Client: Which surface does the binder cover on this four-helix bundle protein from Bacillales?

Target: MNFKHGISQYRINHARDYAKYILESVAKVELLFHLSQEGHIDEVKADNGIKSITKEIERSTKELLGYLELRDDMR

Starting antibody Fv: VH: EVKLVESGGGLVQPGGSLSLSCAASGFTSSISETTWVRQPPGKALEWLALIFIVNDDGTTEYSASVKGRFTISRDNSQSILYLQMNALRAEDSATYYCTRLEITPTPKEYWGQGTTLTVSS VL: DIQMTQSPASLSVSVGETVTITCRATKNINNYLAWYQQKQGRSPQLLVYAASNLADGVPSRFSGSGSGTQFSLRINSLQSEDFGNYYCQHGYSGPYTFGGGTKLEIK

Predicted complex (target, then binder):
Amino acid sequence: MNFKHGISQYRINHARDYAKYILESVAKVELLFHLSQEGHIDEVKADNGIKSITKEIERSTKELLGYLELRDDMR
Amino acid sequence: EVKLVESGGGLVQPGGSLSLSCAASGFTSSISETTWVRQPPGKALEWLALIFIVNDDGTTEYSASVKGRFTISRDNSQSILYLQMNALRAEDSATYYCTRLEITPTPKEYWGQGTTLTVSS
Amino acid sequence: DIQMTQSPASLSVSVGETVTITCRATKNINNYLAWYQQKQGRSPQLLVYAASNLADGVPSRFSGSGSGTQFSLRINSLQSEDFGNYYCQHGYSGPYTFGGGTKLEIK
């Protein structure tokens, strides 16, 4: 199979690792939400933690897309 | 086997400095809350400070009695938290505990055995 | 800052009796209230979180109640191992202050 744009199993594997990290991060958001509702941590603390994780998800999404970016060979 | 162990207590002169350690082992969560609590001999528990860690980010809070004098820091590589204590006073003499809330679906709170600080001339 | 007023400061009671310890907050803290037991020479142990939930391994003779500004810890059929100190602590917002403690002694 001839891929001129640089996609490879190496890049796919890295993208998959970031997808797993994003899924784990969403699970952490859910955990903070539930623990706050159960009275284990206060709402401000949970909100700040969720905001921090959301920034991690954004960064990880950019990395994931970077590894899956198909580059046209115009040259 | 989860462990939480304080160390570094001792005898210090007024105005001196000392650093306490809280060594955590057997914990696997990337989200946790570690709190420093002290208890002068025969007296009540006093909340001092905490760090709330989410992955690589940590936010701290301090009681008014120690703010500006005490600082939480950490060794990211070894799961050790430090309480740097400066400008020590006689009223800082106490047993110091670290406690940790493990943020998991079944959260659990752990306490160390304490380390004793005596501030005396 | 939210202050916690705990009463009584001490109790002298016999095994088998029922005791109630109270804690009052200077502000509404919803149900963000914990109770701790501390036996002499030992670290505190969590008994109750979120005002009324027993921590794992805590005997059912302990119960917590209350919300808002007034909270209680009740110990039914007191056992010899229950003697020691009891503290409330709020978890509503920093600083997370403790109550002044209640010393529970055998009569």

Consultant: Two helices and their connecting loop: leucines L31, L32 and L35, flanked by K28, K45 and loop residues G39 to D42. Target residues have no prefix, H: and L: mark the antibody's heavy and light chains, and numbering is sequential along each. All structures and binding changes here are computed predictions, not observations.

Client: Take L:N31→K, L:N53→K and L:G91→Y, one in each light CDR. L:N31 has no stable contact, L:N53 grazes E38 and L:G91 grazes D42. Better, worse or tie?

Consultant: Better, by prediction, making this the incumbent. The new residues hydrogen-bond to the backbone of Q37, E38 and G39 respectively, though L:Y96 loses its bond to D42. Longer side chains probably reach exposed backbone at the helix end, but the credit is shared.

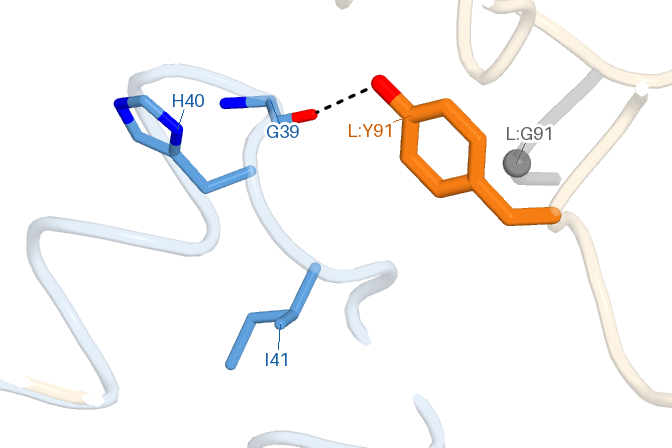
L:G91→Y beside G39, H40 and I41, with old side chains gray, new ones orange and target residues blue. These views use one predicted model apiece and draw its polar contacts as dashes; the text follows the consensus of the predictions, so the two can differ.

Client: In CDR-H3, H:T104 brushes L31 and L35. Does H:T104→L make the binder less effective?

Consultant: Yes, far less in the prediction. Leucine finds no lasting contact and H:P105 leaves L31, although L:Y92 gains D42 and V44. Threonine may help shape the loop.

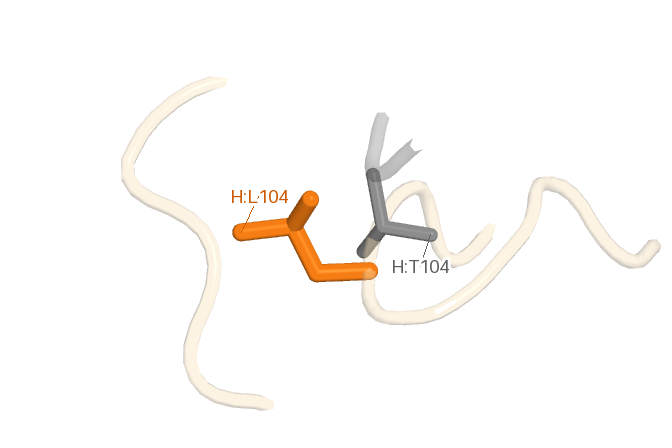
H:T104→L, with the old binder overlaid on the new pose.

Client: H:D57 in CDR-H2 hydrogen-bonds to S52, and H:P107 in CDR-H3 rests on L35 and H40. How well does it bind after H:D57→E and H:P107→V?

Consultant: Much less well, according to the model. Those contacts survive, but the glutamate lies near E56. Charge repulsion or losing proline's rigidity could be responsible.

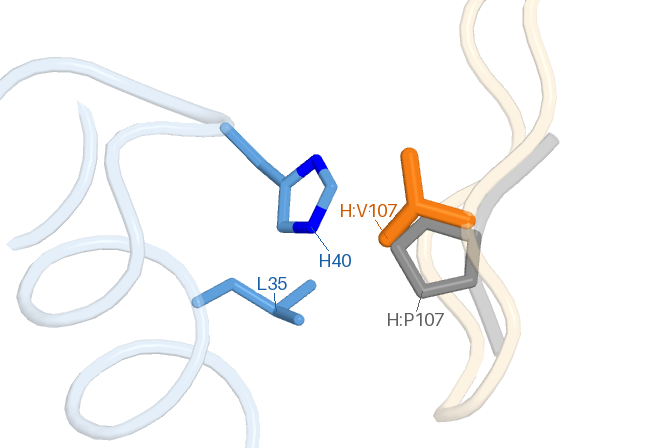
H:P107→V beside L35 and H40.

Client: H:E33 in CDR-H1 lies against K45 and forms a salt bridge with it. How does H:E33→I affect the thermodynamic favourability of binding?

Consultant: Predicted favourability goes up, and this becomes the incumbent. Isoleucine still contacts K45, H:L50 joins it, framework H:E61 takes over the salt bridge, and L:Y49 gains a hydrogen bond to H40. Lysine's hydrocarbon stem probably suits nonpolar neighbours, provided its charge is met elsewhere.

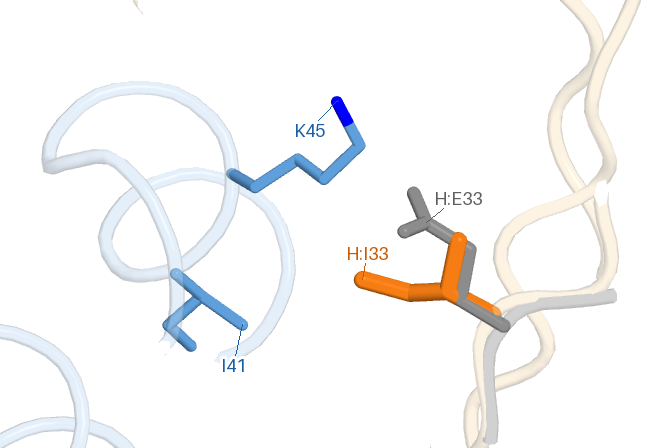
H:E33→I beside I41 and K45.

Client: What about H:I31→W, H:P105→L and L:Y32→H? H:I31 in CDR-H1 covers K28 and L32, H:P105 in CDR-H3 touches L31, and L:Y32 in CDR-L1 meets D42. Better, worse or tie?

Consultant: Far worse, as predicted. The model cannot place the binder reliably, so crowding by tryptophan or a loosened CDR-H3 is only a guess.

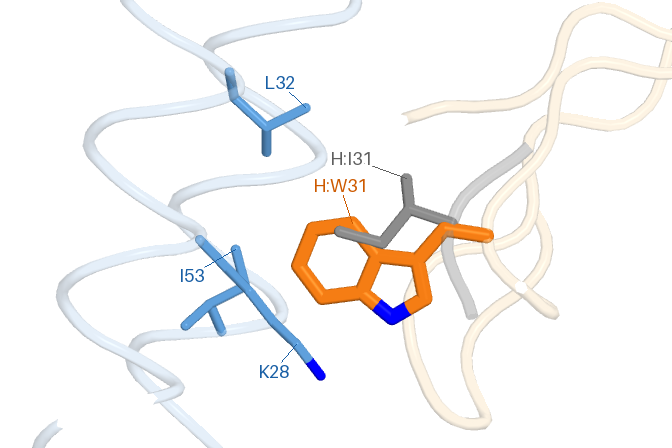
H:I31→W with K28, L32 and I53.

Client: In CDR-H2, H:V54 touches I53 and H:N55 hydrogen-bonds to K28 and E56; H:I103 in CDR-H3 covers L31 and L35. Do H:V54→G, H:N55→D and H:I103→V make it less effective?

Consultant: Yes, the prediction is far poorer, with no trustworthy pose. Smaller side chains may cover less nonpolar surface, and aspartate could repel E56.

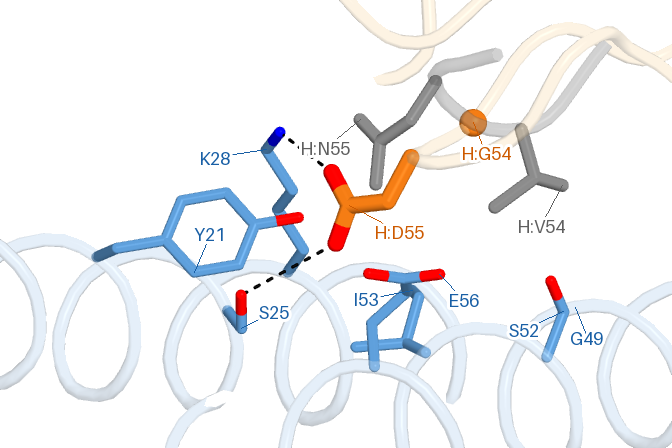
H:N55→D and H:V54→G with K28, I53, E56 and nearby target residues.

Client: H:L101 in CDR-H3 skims H40 and I41, framework L:Y49 leans on and hydrogen-bonds to H40, and L:Y91 bonds to G39's backbone. How well does it bind after H:L101→H, L:Y49→L and L:Y91→A?

Consultant: Less well, by prediction. Histidine only skims H40, leucine still touches it, and alanine grazes D42. Both tyrosines' hydrogen bonds vanish, probably outweighing new contacts from H:I33 and H:F52 to I41.

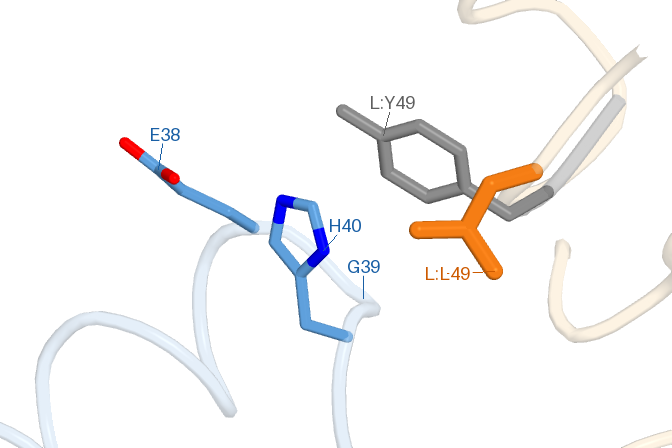
L:Y49→L beside E38, G39 and H40.

Client: H:F52 in CDR-H2 lies over K45 and G49, and H:I103 over L31 and L35. What do H:F52→Y and H:I103→L do to favourability?

Consultant: It rises in the model, giving a new incumbent. Tyrosine keeps those contacts and hydrogen-bonds to K45's backbone, while leucine trades L31 for I41. H:V54 gains G49, and L:Y49 loses its hydrogen bond. The hydroxyl, leucine's different branching, or both may improve the fit.

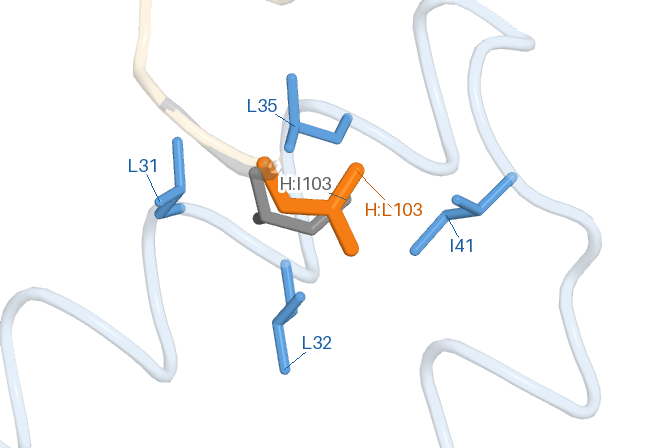
H:I103→L among L31, L32, L35 and I41.

Client: Now H:Y52→W and H:N55→S, replacing that tyrosine on K45 and G49 and the asparagine bonded to K28. Better, worse or tie?

Consultant: Worse, computationally. Tryptophan keeps the backbone bond and reaches L32, while serine bonds to E56 instead of K28. H:I31 loses L32, H:L50 loses K45 and H:D57 loses S52, so the larger ring may displace its neighbours.

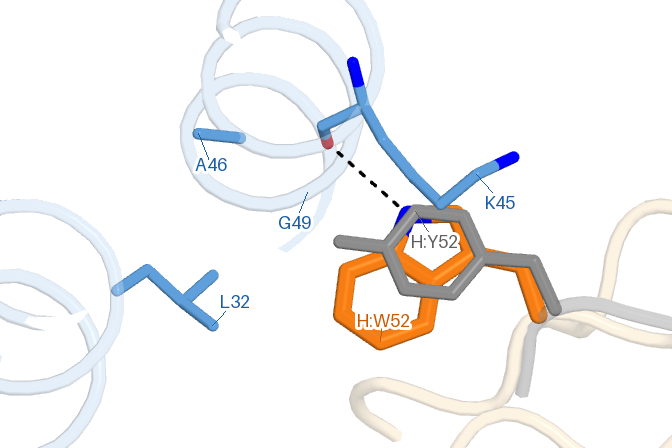
H:Y52→W beside L32, K45, A46 and G49.

Client: H:Y52 bonds to K45's backbone, L:K53 to E38's, and H:L103 covers L35 and I41. Do H:Y52→F, H:L103→V and L:K53→N make it less effective?

Consultant: Yes, predicted binding weakens. Asparagine keeps the E38 bond, but phenylalanine cannot bond to K45, valine trades I41 for L32, and L:Y32 also leaves I41. Those losses are the likelier cause.

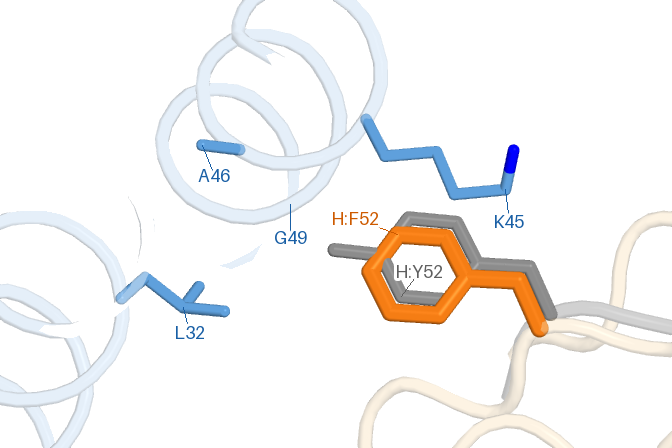
H:Y52→F beside L32, K45, A46 and G49.

Client: L:K31 and L:K53 hold the backbone of Q37 and E38, and L:Y32 lies against I41 and D42. How well does it bind after L:K31→N, L:Y32→S and L:K53→N?

Consultant: Far less well, the model suggests. The pose shifts, and none of the replacements holds a contact. They are probably too short to anchor the light chain together.

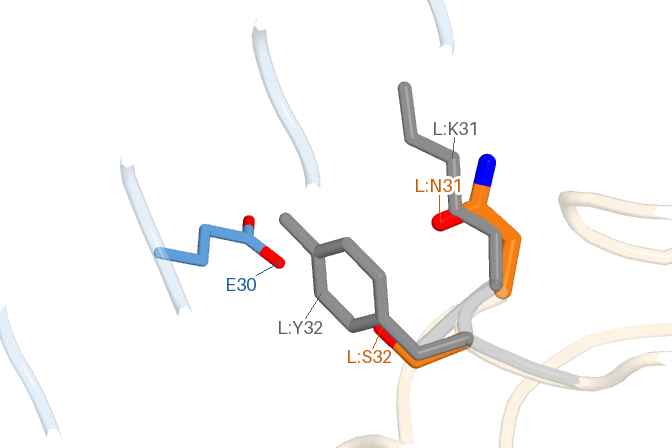
L:Y32→S and L:K31→N near E30, with the old binder overlaid on the new pose.

Client: H:L103 touches L35 and I41, H:P107 touches L35 and H40, and L:Y92 in CDR-L3 brushes D42. How do H:L103→Y, H:P107→Y and L:Y92→F affect favourability?

Consultant: Computed favourability drops sharply. H:Y107 and L:F92 keep their predecessors' contacts, but H:Y103 merely grazes L31, and contacts elsewhere with Q37, I41 and G49 disappear. Aromatic rings may be too bulky around L35.

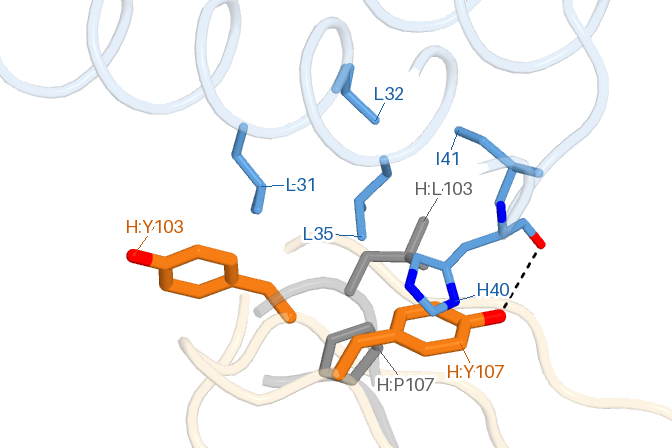
H:L103→Y and H:P107→Y around L35, H40 and I41.

Client: H:Y52 sits on K45 and G49, and L:Y49 on H40. Are H:Y52→R and L:Y49→F better, worse or a tie?

Consultant: Far worse, in a different predicted pose. Arginine meets N13 and H14 and forms a salt bridge with D17, while phenylalanine touches R75. A positive charge probably fits poorly beside K45.

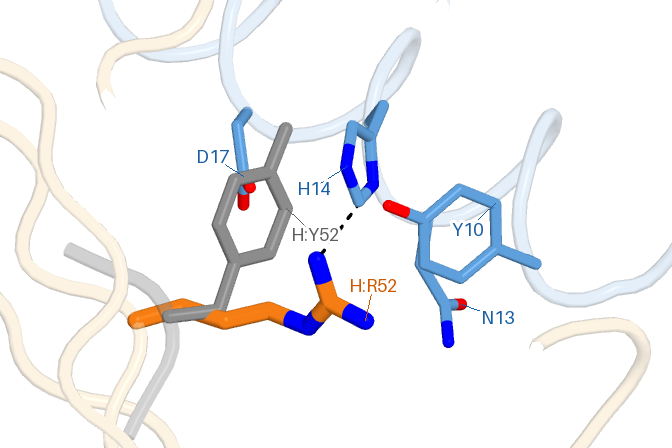
H:Y52→R near N13, H14 and D17, with the old binder overlaid on the new pose.

Client: H:S30 in CDR-H1 hydrogen-bonds to K28, L:Y96 in CDR-L3 to K45, and L:Y32 contacts I41 and D42. Do H:S30→L, L:Y32→R and L:Y96→L make it less effective?

Consultant: No, it is predicted to be about equally effective, so the incumbent stays. Both leucines give up the hydrogen bonds, and L:K31 loses Q37. Arginine bonds to S36 and the backbone of S36 and I41 while touching D42, which may compensate.

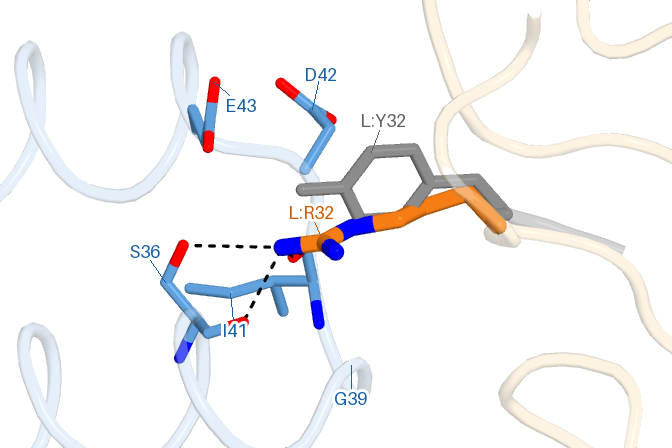
L:Y32→R beside S36, I41 and D42.

Client: H:L103 and H:P107 share L35 and reach I41 and H40 respectively; L:Y32 meets I41 and D42. How well does it bind after H:L103→I, H:P107→S and L:Y32→F?

Consultant: Much less well, by prediction. Isoleucine trades I41 for L31, but the others keep their contacts, serine bonds to H40, and L:K53 gains a salt bridge with E38. The contacts explain little; losing proline may loosen CDR-H3.

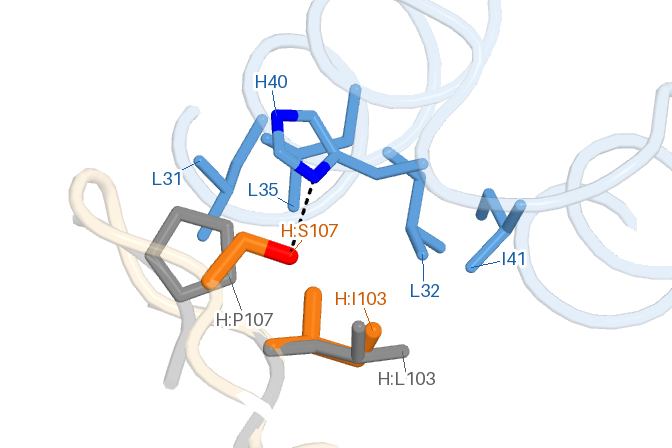
H:L103→I and H:P107→S around L31, L35, H40 and I41.

Client: What happens to favourability with L:Y32→F and L:K53→F, replacing the tyrosine on I41 and D42 and the lysine bonded to E38's backbone?

Consultant: It falls steeply in the model, and the pose moves. L:F32 has no stable partner, L:F53 only brushes E24, and H:L50 leaves K45. This acidic stretch probably prefers side chains that can donate hydrogen bonds.

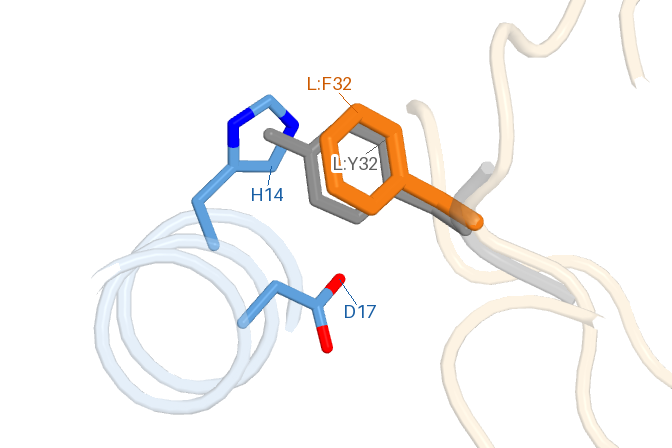
L:Y32→F near H14 and D17, with the old binder overlaid on the new pose.

Client: H:Y52 holds K45 and G49, H:N55 bonds to K28, and H:L103 covers L35 and I41. Better, worse or tie for H:Y52→D, H:N55→Q and H:L103→M?

Consultant: Predicted to be far worse, without a dependable pose. Losing the ring over G49 may matter, but the mutations cannot be separated.

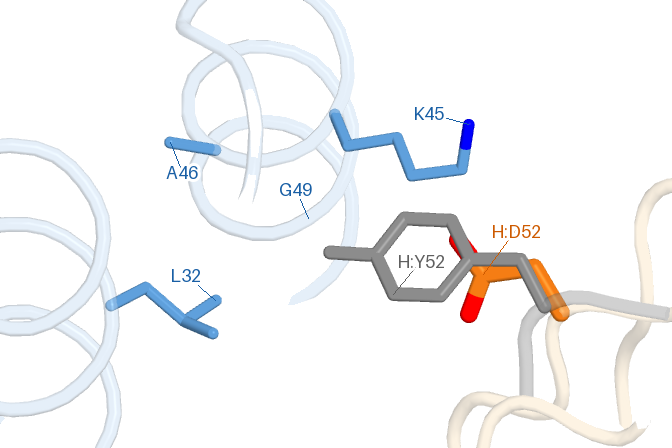
H:Y52→D with L32, K45, A46 and G49, the variant overlaid on the earlier design's pose.

Client: Which design is best overall?

Consultant: The one carrying L:N31→K, L:N53→K, L:G91→Y, H:E33→I, H:F52→Y and H:I103→L. It is predicted to bind far better than the start, with a confidently modelled interface.

Final design: VH: EVKLVESGGGLVQPGGSLSLSCAASGFTSSISITTWVRQPPGKALEWLALIYIVNDDGTTEYSASVKGRFTISRDNSQSILYLQMNALRAEDSATYYCTRLELTPTPKEYWGQGTTLTVSS VL: DIQMTQSPASLSVSVGETVTITCRATKNINKYLAWYQQKQGRSPQLLVYAASKLADGVPSRFSGSGSGTQFSLRINSLQSEDFGNYYCQHYYSGPYTFGGGTKLEIK

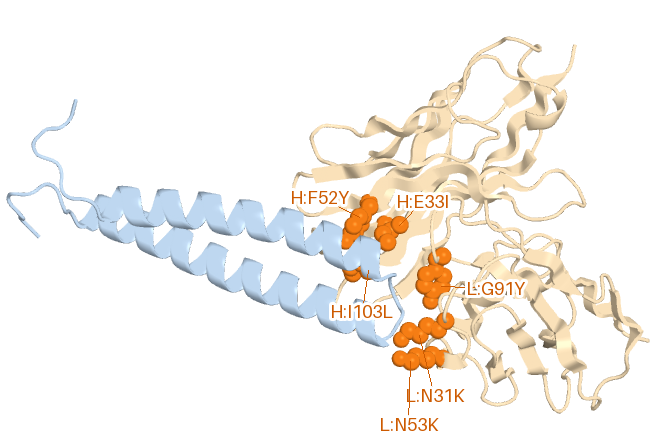
The final complex, target pale blue and binder pale orange, with side chains that differ from the start as orange spheres.

Client: So what does this target want?

Consultant: The predictions favor long hydrogen-bond donors along the Q37 to G39 backbone: L:K31, L:K53 and L:Y91. Around K45 they favor nonpolar H:I33 and H:L50, with H:E61 meeting the charge and H:Y52 bonding to the backbone. Over L31, L35, H40 and I41, they favor H:L103 and the prolines H:P105 and H:P107, with H:T104 retained. Keep H:I31 on L32, H:N55 on K28, L:Y49 on H40, and a large polar side chain at L:Y32.

They discourage extra bulk in CDR-H3, charge in place of H:Y52, acids near E56, and stripping donors from the light chain. Only H:E33→I and H:T104→L appear alone, so the other preferences are inferred from combinations.